Biochemist: The target is the ferredoxin component of naphthalene 1,2-dioxygenase/salicylate 5-hydroxylase systems, from the PVC group.

Target sequence: MPWIKAAKSQDVPVGTGKLVIVDDYLIALFNVDGVFYAIDDACPHQGAPLSDGRVEGCVAICPWHGAEFDVTTGKLLGGPGVRDVQAYAVKTKEDDVLIEVP

Starting minibinder: NARLREVLEREARSRMVIGNYLVEFEFRARRDGVEVSWRVLSATAPVTPRIRRLIARVGRYQARRVAARLRRAAQ

Predicted complex (target, then binder):
């Protein structure tokens, strides 16, 4: 499964999320205390962009209705959600953030 | 109000790297939605029909994001 450059690390400040397009995947990339995590950007509830939401610790909070997801696993933790999201492996190489997609 | 117009125009524009392409999206508020257009600012590979379809899909996805942000800003 290929590792694809998704972003420069300096373009995703600590405590923020960014929508990145990796192959055909729309991915929310989060910087949590210098560690990067990647999950599907579209919230399963109504398609809200998780990258526009808050991130508190390793919890992404959907901006429309407050569904909460663990960014490390993609698991739905609470709120008006219907299912987990896919999580993607992330690594850094120098200042490149790479995401592994199927 | 030029300041408000500038804020709305800044939020209505987005530049994004998609693979070998740097793409600029432009979003325009319309009565019944958000219209999206795009152009490739630079490319290191040919722009194929598949790539155009991918860019268009990303644009429609982002139009939903812009619409939500504009509704919040209009309060």
């Amino acid at each position: 499964m290929p590792w694809i450059k998704a972003a420069k690390s300096q373009d995703v400040p600590v405590g923020t999320g960014k929508l990145v397009i990796v192959d055909d995947y729309l991915i929310a990339l989060f910087n949590v205390d210098g560690v990067f995590y990647a999950i599907d950007d579209a919230c399963p509830h109504q398609g809200a962009p998780l990258s526009d939401g808050r991130v508190e610790g390793c919890v992404a909070i959907c901006p429309w209705h407050g569904a909460e997801f663990d960014v490390t696993t993609g698991k739905l933790l609470g709120g008006p959600g219907v299912r987990d999201v896919q999580a993607y492996a992330v690594k850094t190489k120098e200042d490149d953030v790479l995401i592994e997609v199927p | 109000n030029a300041r408000l117009r500038e804020v709305l125009e800044r939020e209505a524009r987005s530049r994004m790297v998609i693979g070998n392409y740097l793409v600029e999206f432009e979003f325009r508020a319309r009565r019944d939605g958000v219209e999206v257009s795009w152009r490739v600012l630079s490319a290191t590979a040919p722009v194929t029909p598949r790539i155009r379809r991918l860019i268009a899909r990303v644009g429609r996805y982002q139009a939903r994001r812009v619409a939500a942000r504009l509704r919040r800003a209009a309060q």

Structural biologist: Every structure and outcome here is computed, and none has been confirmed by experiment.

Biochemist: The first candidate makes R57G and A68L in the binder's second helix. R57 hydrogen-bonds to the backbone of target D24, and A68 rests against target W64. What happens?

Structural biologist: It is predicted to impair binding severely, leaving no reliable pose. Glycine cannot supply that bond and may loosen the helix, though leucine could share the blame.

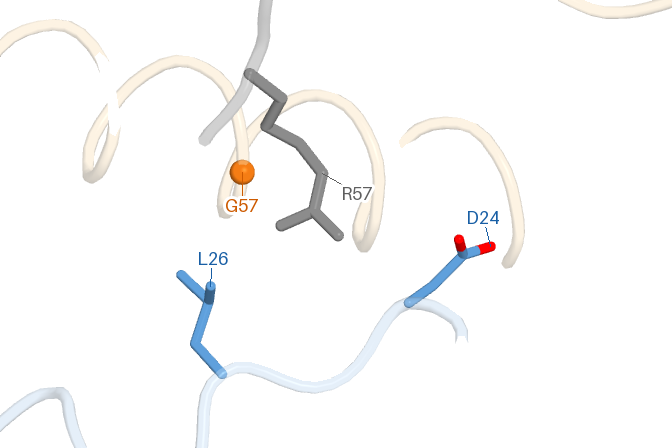
R57G near target D24 and L26, with the old side chain gray, the new one orange and target residues blue. The close-ups each come from a single predicted structure, whose polar contacts are dashed; the text follows the consensus of the predictions, so the two can differ.

Biochemist: And R64Y with R65K? Binder R64 bonds to the target's G47 backbone, while R65 lies against target P49 and forms a salt bridge with D52.

Structural biologist: The pair falls far short in silico, with no trustworthy placement. Lysine keeps the charge, so arginine's shape may matter, or tyrosine may fit poorly.

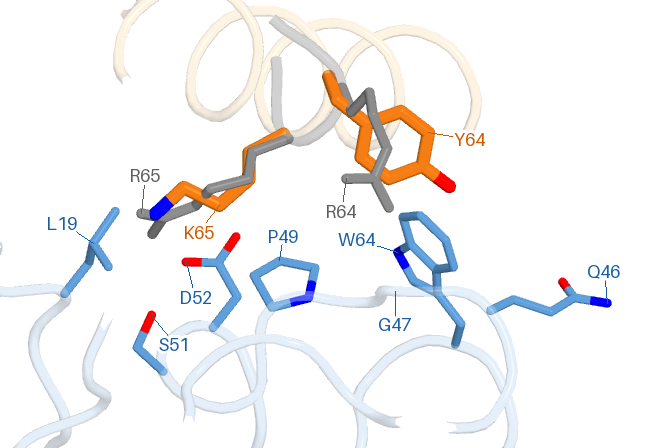
R64Y and R65K, overlaid on the earlier pose, near target G47, P49 and D52.

Biochemist: What about L54A, Y61F and R64E? Binder L54 touches target D24. Y61 nestles among target L19, L26, D41 and A42, hydrogen-bonding to D41 and the A42 backbone.

Structural biologist: Predicted binding is greatly impaired, and the pose is uncertain. Phenylalanine lacks tyrosine's hydrogen-bonding hydroxyl, a plausible cost that cannot be separated from the other substitutions.

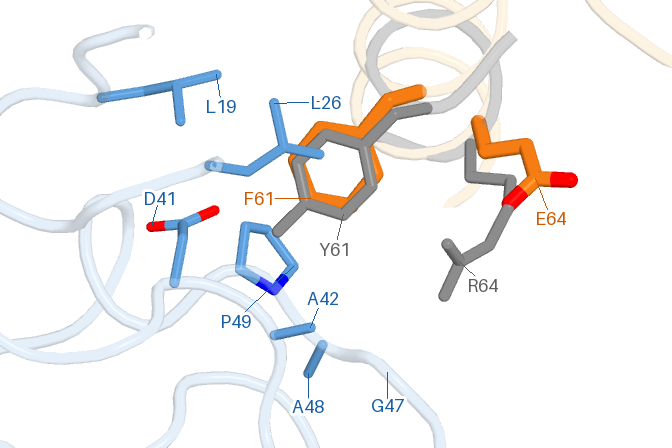
Y61F and R64E, overlaid on the earlier pose, near target D41, A42 and G47.

Biochemist: How does R64A do alone, removing the side chain that reaches target G47?

Structural biologist: It underperforms in silico and has no dependable pose. That backbone hydrogen bond probably helps hold the starting design.

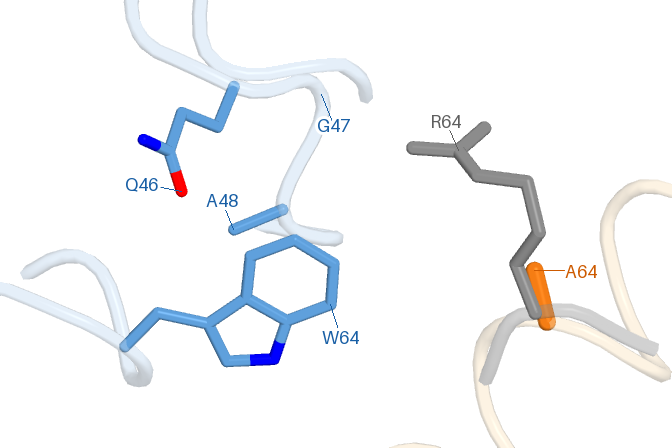
R64A near target Q46, G47, A48 and W64.

Biochemist: Suppose R64A comes with L22R and A68W. Binder L22, on the second strand, has no steady target contact, and A68 meets target W64.

Structural biologist: This is predicted to improve binding greatly, and all three substitutions enter the current lead. W68 lies against target W64, A64 grazes it, and Y61 gains a bond to the target's D41 backbone. R22 stays off the interface. A broader aromatic contact is a likely contributor, although it is not isolated.

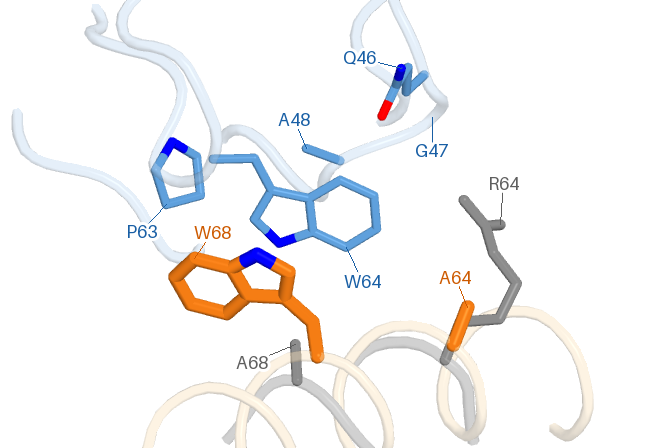
R64A and A68W near target G47, P63 and W64.

Biochemist: Now R50H and A64V? In the current lead, R50 only brushes target D24, as A64 does target W64.

Structural biologist: The candidate underperforms badly in silico, without a credible pose. Histidine gives up most of the positive charge near an aspartate, and branched valine suits helices poorly. Either could matter.

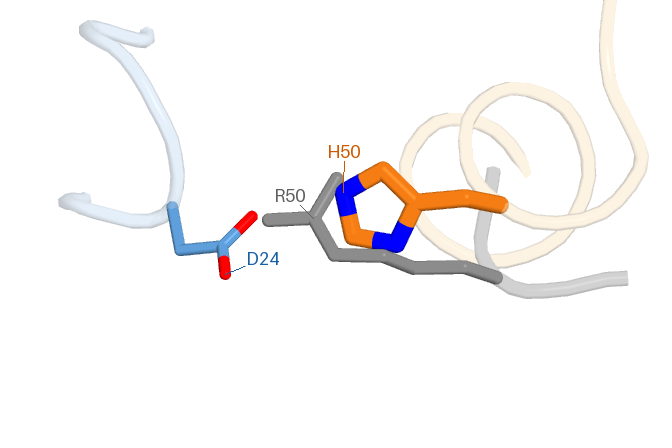
R50H near target D24.

Biochemist: What of L4V, E35L and I51V, at binder positions with no lasting target contact?

Structural biologist: Predicted binding is essentially unchanged. The replacements also stay clear of the target, and none is kept.

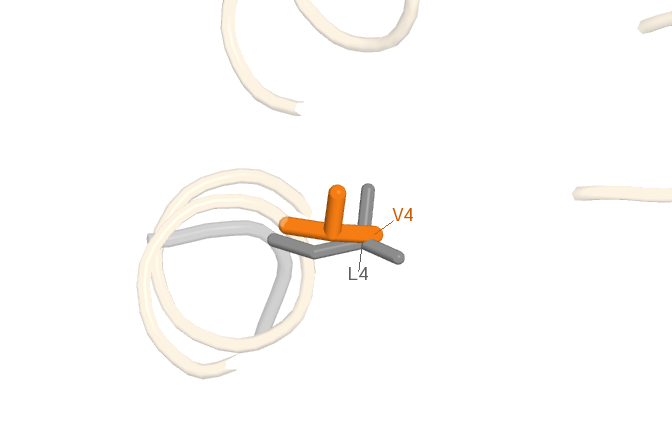
L4V, with no target residue close enough to draw.

Biochemist: Next come M16Y, I18F and R65M. On the binder's first strand, M16 touches target L19 and I21, and I18 touches I21. R65 covers target P49 and D52.

Structural biologist: Together they are predicted to impair binding sharply, and no pose is convincing. Aromatic rings may crowd that aliphatic patch, while methionine removes a positive charge beside D52.

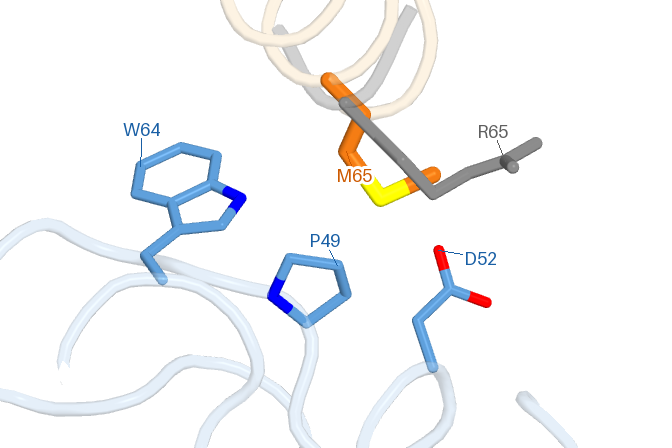
R65M near target P49, D52 and W64.

Biochemist: And R57K, W68E and R69Y? The original residues provide the bond to target D24's backbone, the contact with target W64 and a salt bridge to target D52, respectively.

Structural biologist: In silico, this trails the current lead by a wide margin and lacks a reliable pose. Glutamate is a poor partner for an indole ring and tyrosine cannot form a salt bridge, so several losses may combine.

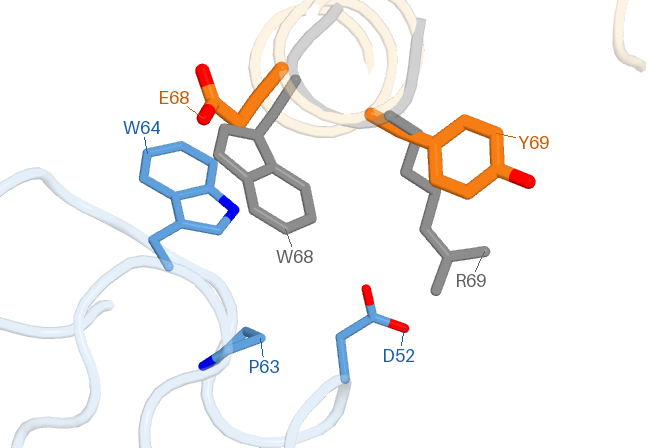
R69Y and W68E, overlaid on the earlier pose, near target D52, P63 and W64.

Biochemist: What if A64R and W68A restore the starting residues beside target W64, along with E35L away from the interface?

Structural biologist: That underperforms in silico. A68 still touches target W64, but R64 finds no steady partner and Y61 loses its bond to the D41 backbone. Since R22 remains, the A64 and W68 pairing probably contributes to the earlier gain.

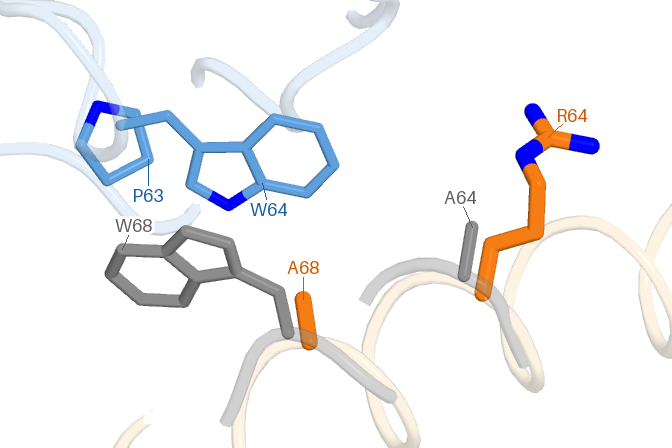
W68A and A64R near target P63 and W64.

Biochemist: How about L54V with Y61S? Binder L54 skims target D23 and D24, while Y61 now contacts target P49 as well as L19, L26, D41 and A42.

Structural biologist: A steep loss of binding is predicted, with no clear placement. Serine is probably too small to fill tyrosine's site, though valine may add to the damage.

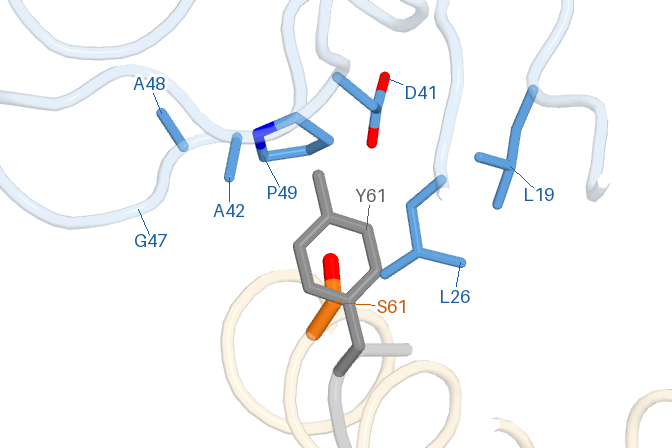
Y61S near target L19, L26, D41, A42 and P49.

Biochemist: And I18Q with L54I, where I18 leans on target I21 and L54 lightly meets target D23 and D24?

Structural biologist: They underperform heavily in silico, and the pose is unresolved. Polar glutamine may suit the hydrophobic I21 poorly, or isoleucine's branching may disturb the helix.

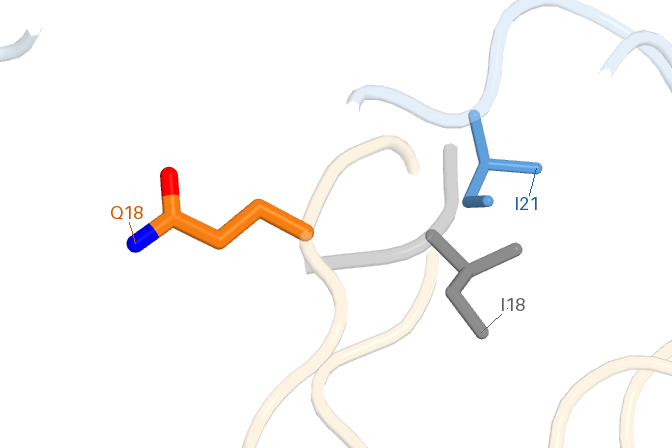
I18Q, overlaid on the earlier pose, near target I21.

Biochemist: Take A64R and W68A again, both beside target W64, now with A29P at a binder position lacking steady target contact.

Structural biologist: The combination is predicted to impair binding greatly. R64 bonds to the target's Q46 backbone, A68 still touches target W64, and P29 makes no stable contact. Beyond the lost tryptophan, proline may disrupt the binder's second strand.

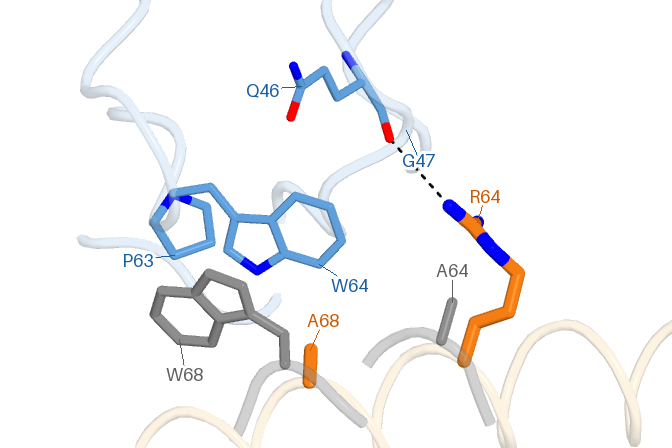
W68A and A64R near target Q46, G47, P63 and W64.

Biochemist: What does Y61S do by itself, replacing the tyrosine that bonds to target D41 and A42?

Structural biologist: It underperforms drastically in silico, with no dependable pose. A hydroxyl alone is evidently insufficient. The ring probably both covers the hydrophobic residues and carries the hydroxyl to its partners.

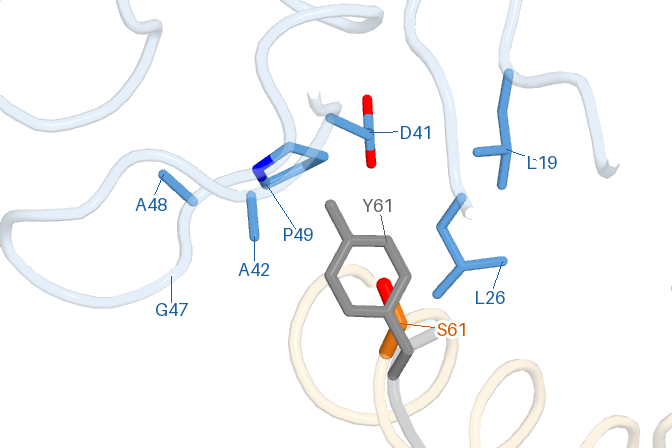
Y61S near target L19, L26, D41, A42 and P49.

Biochemist: And R50E alone, given that R50 makes only glancing contact with target D24?

Structural biologist: Predicted binding is severely impaired, and the binder has no settled position. Glutamate may be repelled by target D23 and D24. A preference for positive charge would also fit the R50H candidate.

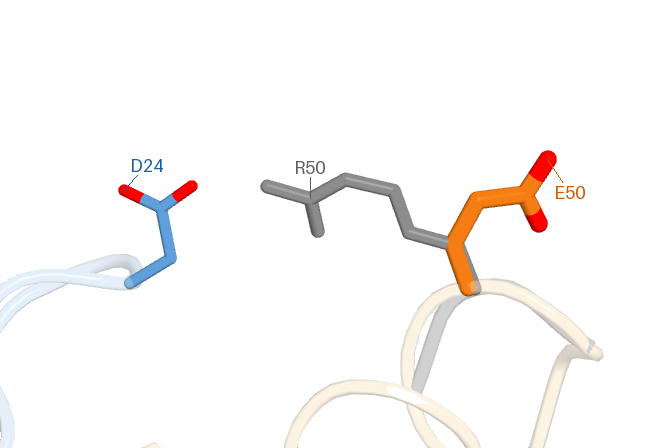
R50E, overlaid on the earlier pose, near target D24.

Biochemist: What about L4V with R72E? Neither original residue touches the target consistently.

Structural biologist: This outperforms the current lead in silico, so both are carried forward. Neither replacement gains a steady contact, leaving the improvement unexplained. L4V appeared in a neutral candidate, which hints at R72E without isolating it.

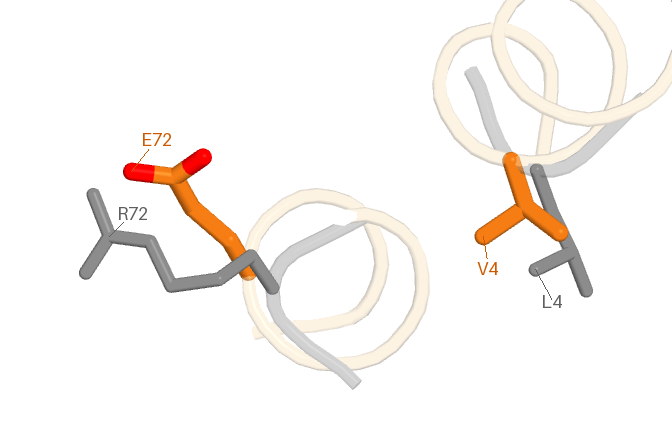
L4V and R72E, with no target residue close enough to draw.

Biochemist: Then L54I, R57K and R65L? Binder L54 now rests on target I21, R57 bonds to target D24's backbone, and R65 lies across target P49 and D52.

Structural biologist: They are predicted to impair binding drastically, and no pose can be trusted. Leucine drops the charge near D52, and lysine may not reproduce arginine's hydrogen bond, but the individual costs are unknown.

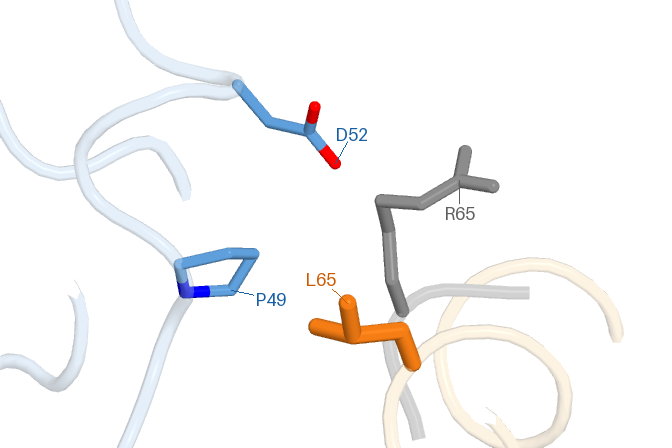
R65L near target P49 and D52.

Biochemist: How does V17E fare? V17 sits between binder M16 and I18, with no regular target contact.

Structural biologist: It is predicted to improve binding and joins the current lead. E17 makes no steady contact either, so the interface offers no explanation. Strand side chains alternate direction, and glutamate may simply suit the face pointing away from the target.

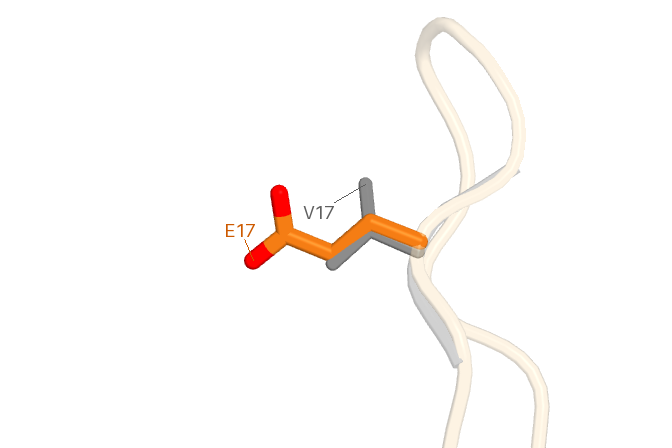
V17E, with no target residue close enough to draw.

Biochemist: Which design is best overall, and what does this target want?

Structural biologist: The best carries L4V, V17E, L22R, R64A, A68W and R72E. It far outperforms the starting design in silico and has a confidently predicted interface.

Final sequence: NARVREVLEREARSRMEIGNYRVEFEFRARRDGVEVSWRVLSATAPVTPRIRRLIARVGRYQAARVAWRLREAAQ

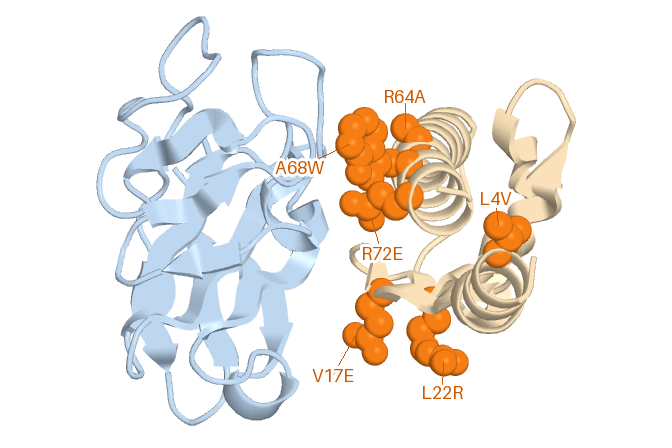
The final complex, with the target pale blue, the binder pale orange and side chains that differ from the start as orange spheres.

Structural biologist: The predictions favor tyrosine at binder position 61, with its ring among target L19, L26 and P49 and hydrogen bonds to D41 and A42. Aliphatic side chains at binder 16, 18, 54 and 58 cover target I21. Tryptophan at 68, paired with alanine at 64, suits target W64. Arginines are favored at 50 and 57 near target D24, and at 65 and 69 near target D52. Away from the interface, glutamate at 17 helps in silico.

The clearest things to avoid are serine at 61 and glutamate at 50, each heavily penalized on its own. The predictions also disfavor aromatic replacements at 16 and 18, a polar residue at 18, proline at 29, and exchanging the interface arginines at 57, 65 and 69, although those warnings rest on combined substitutions.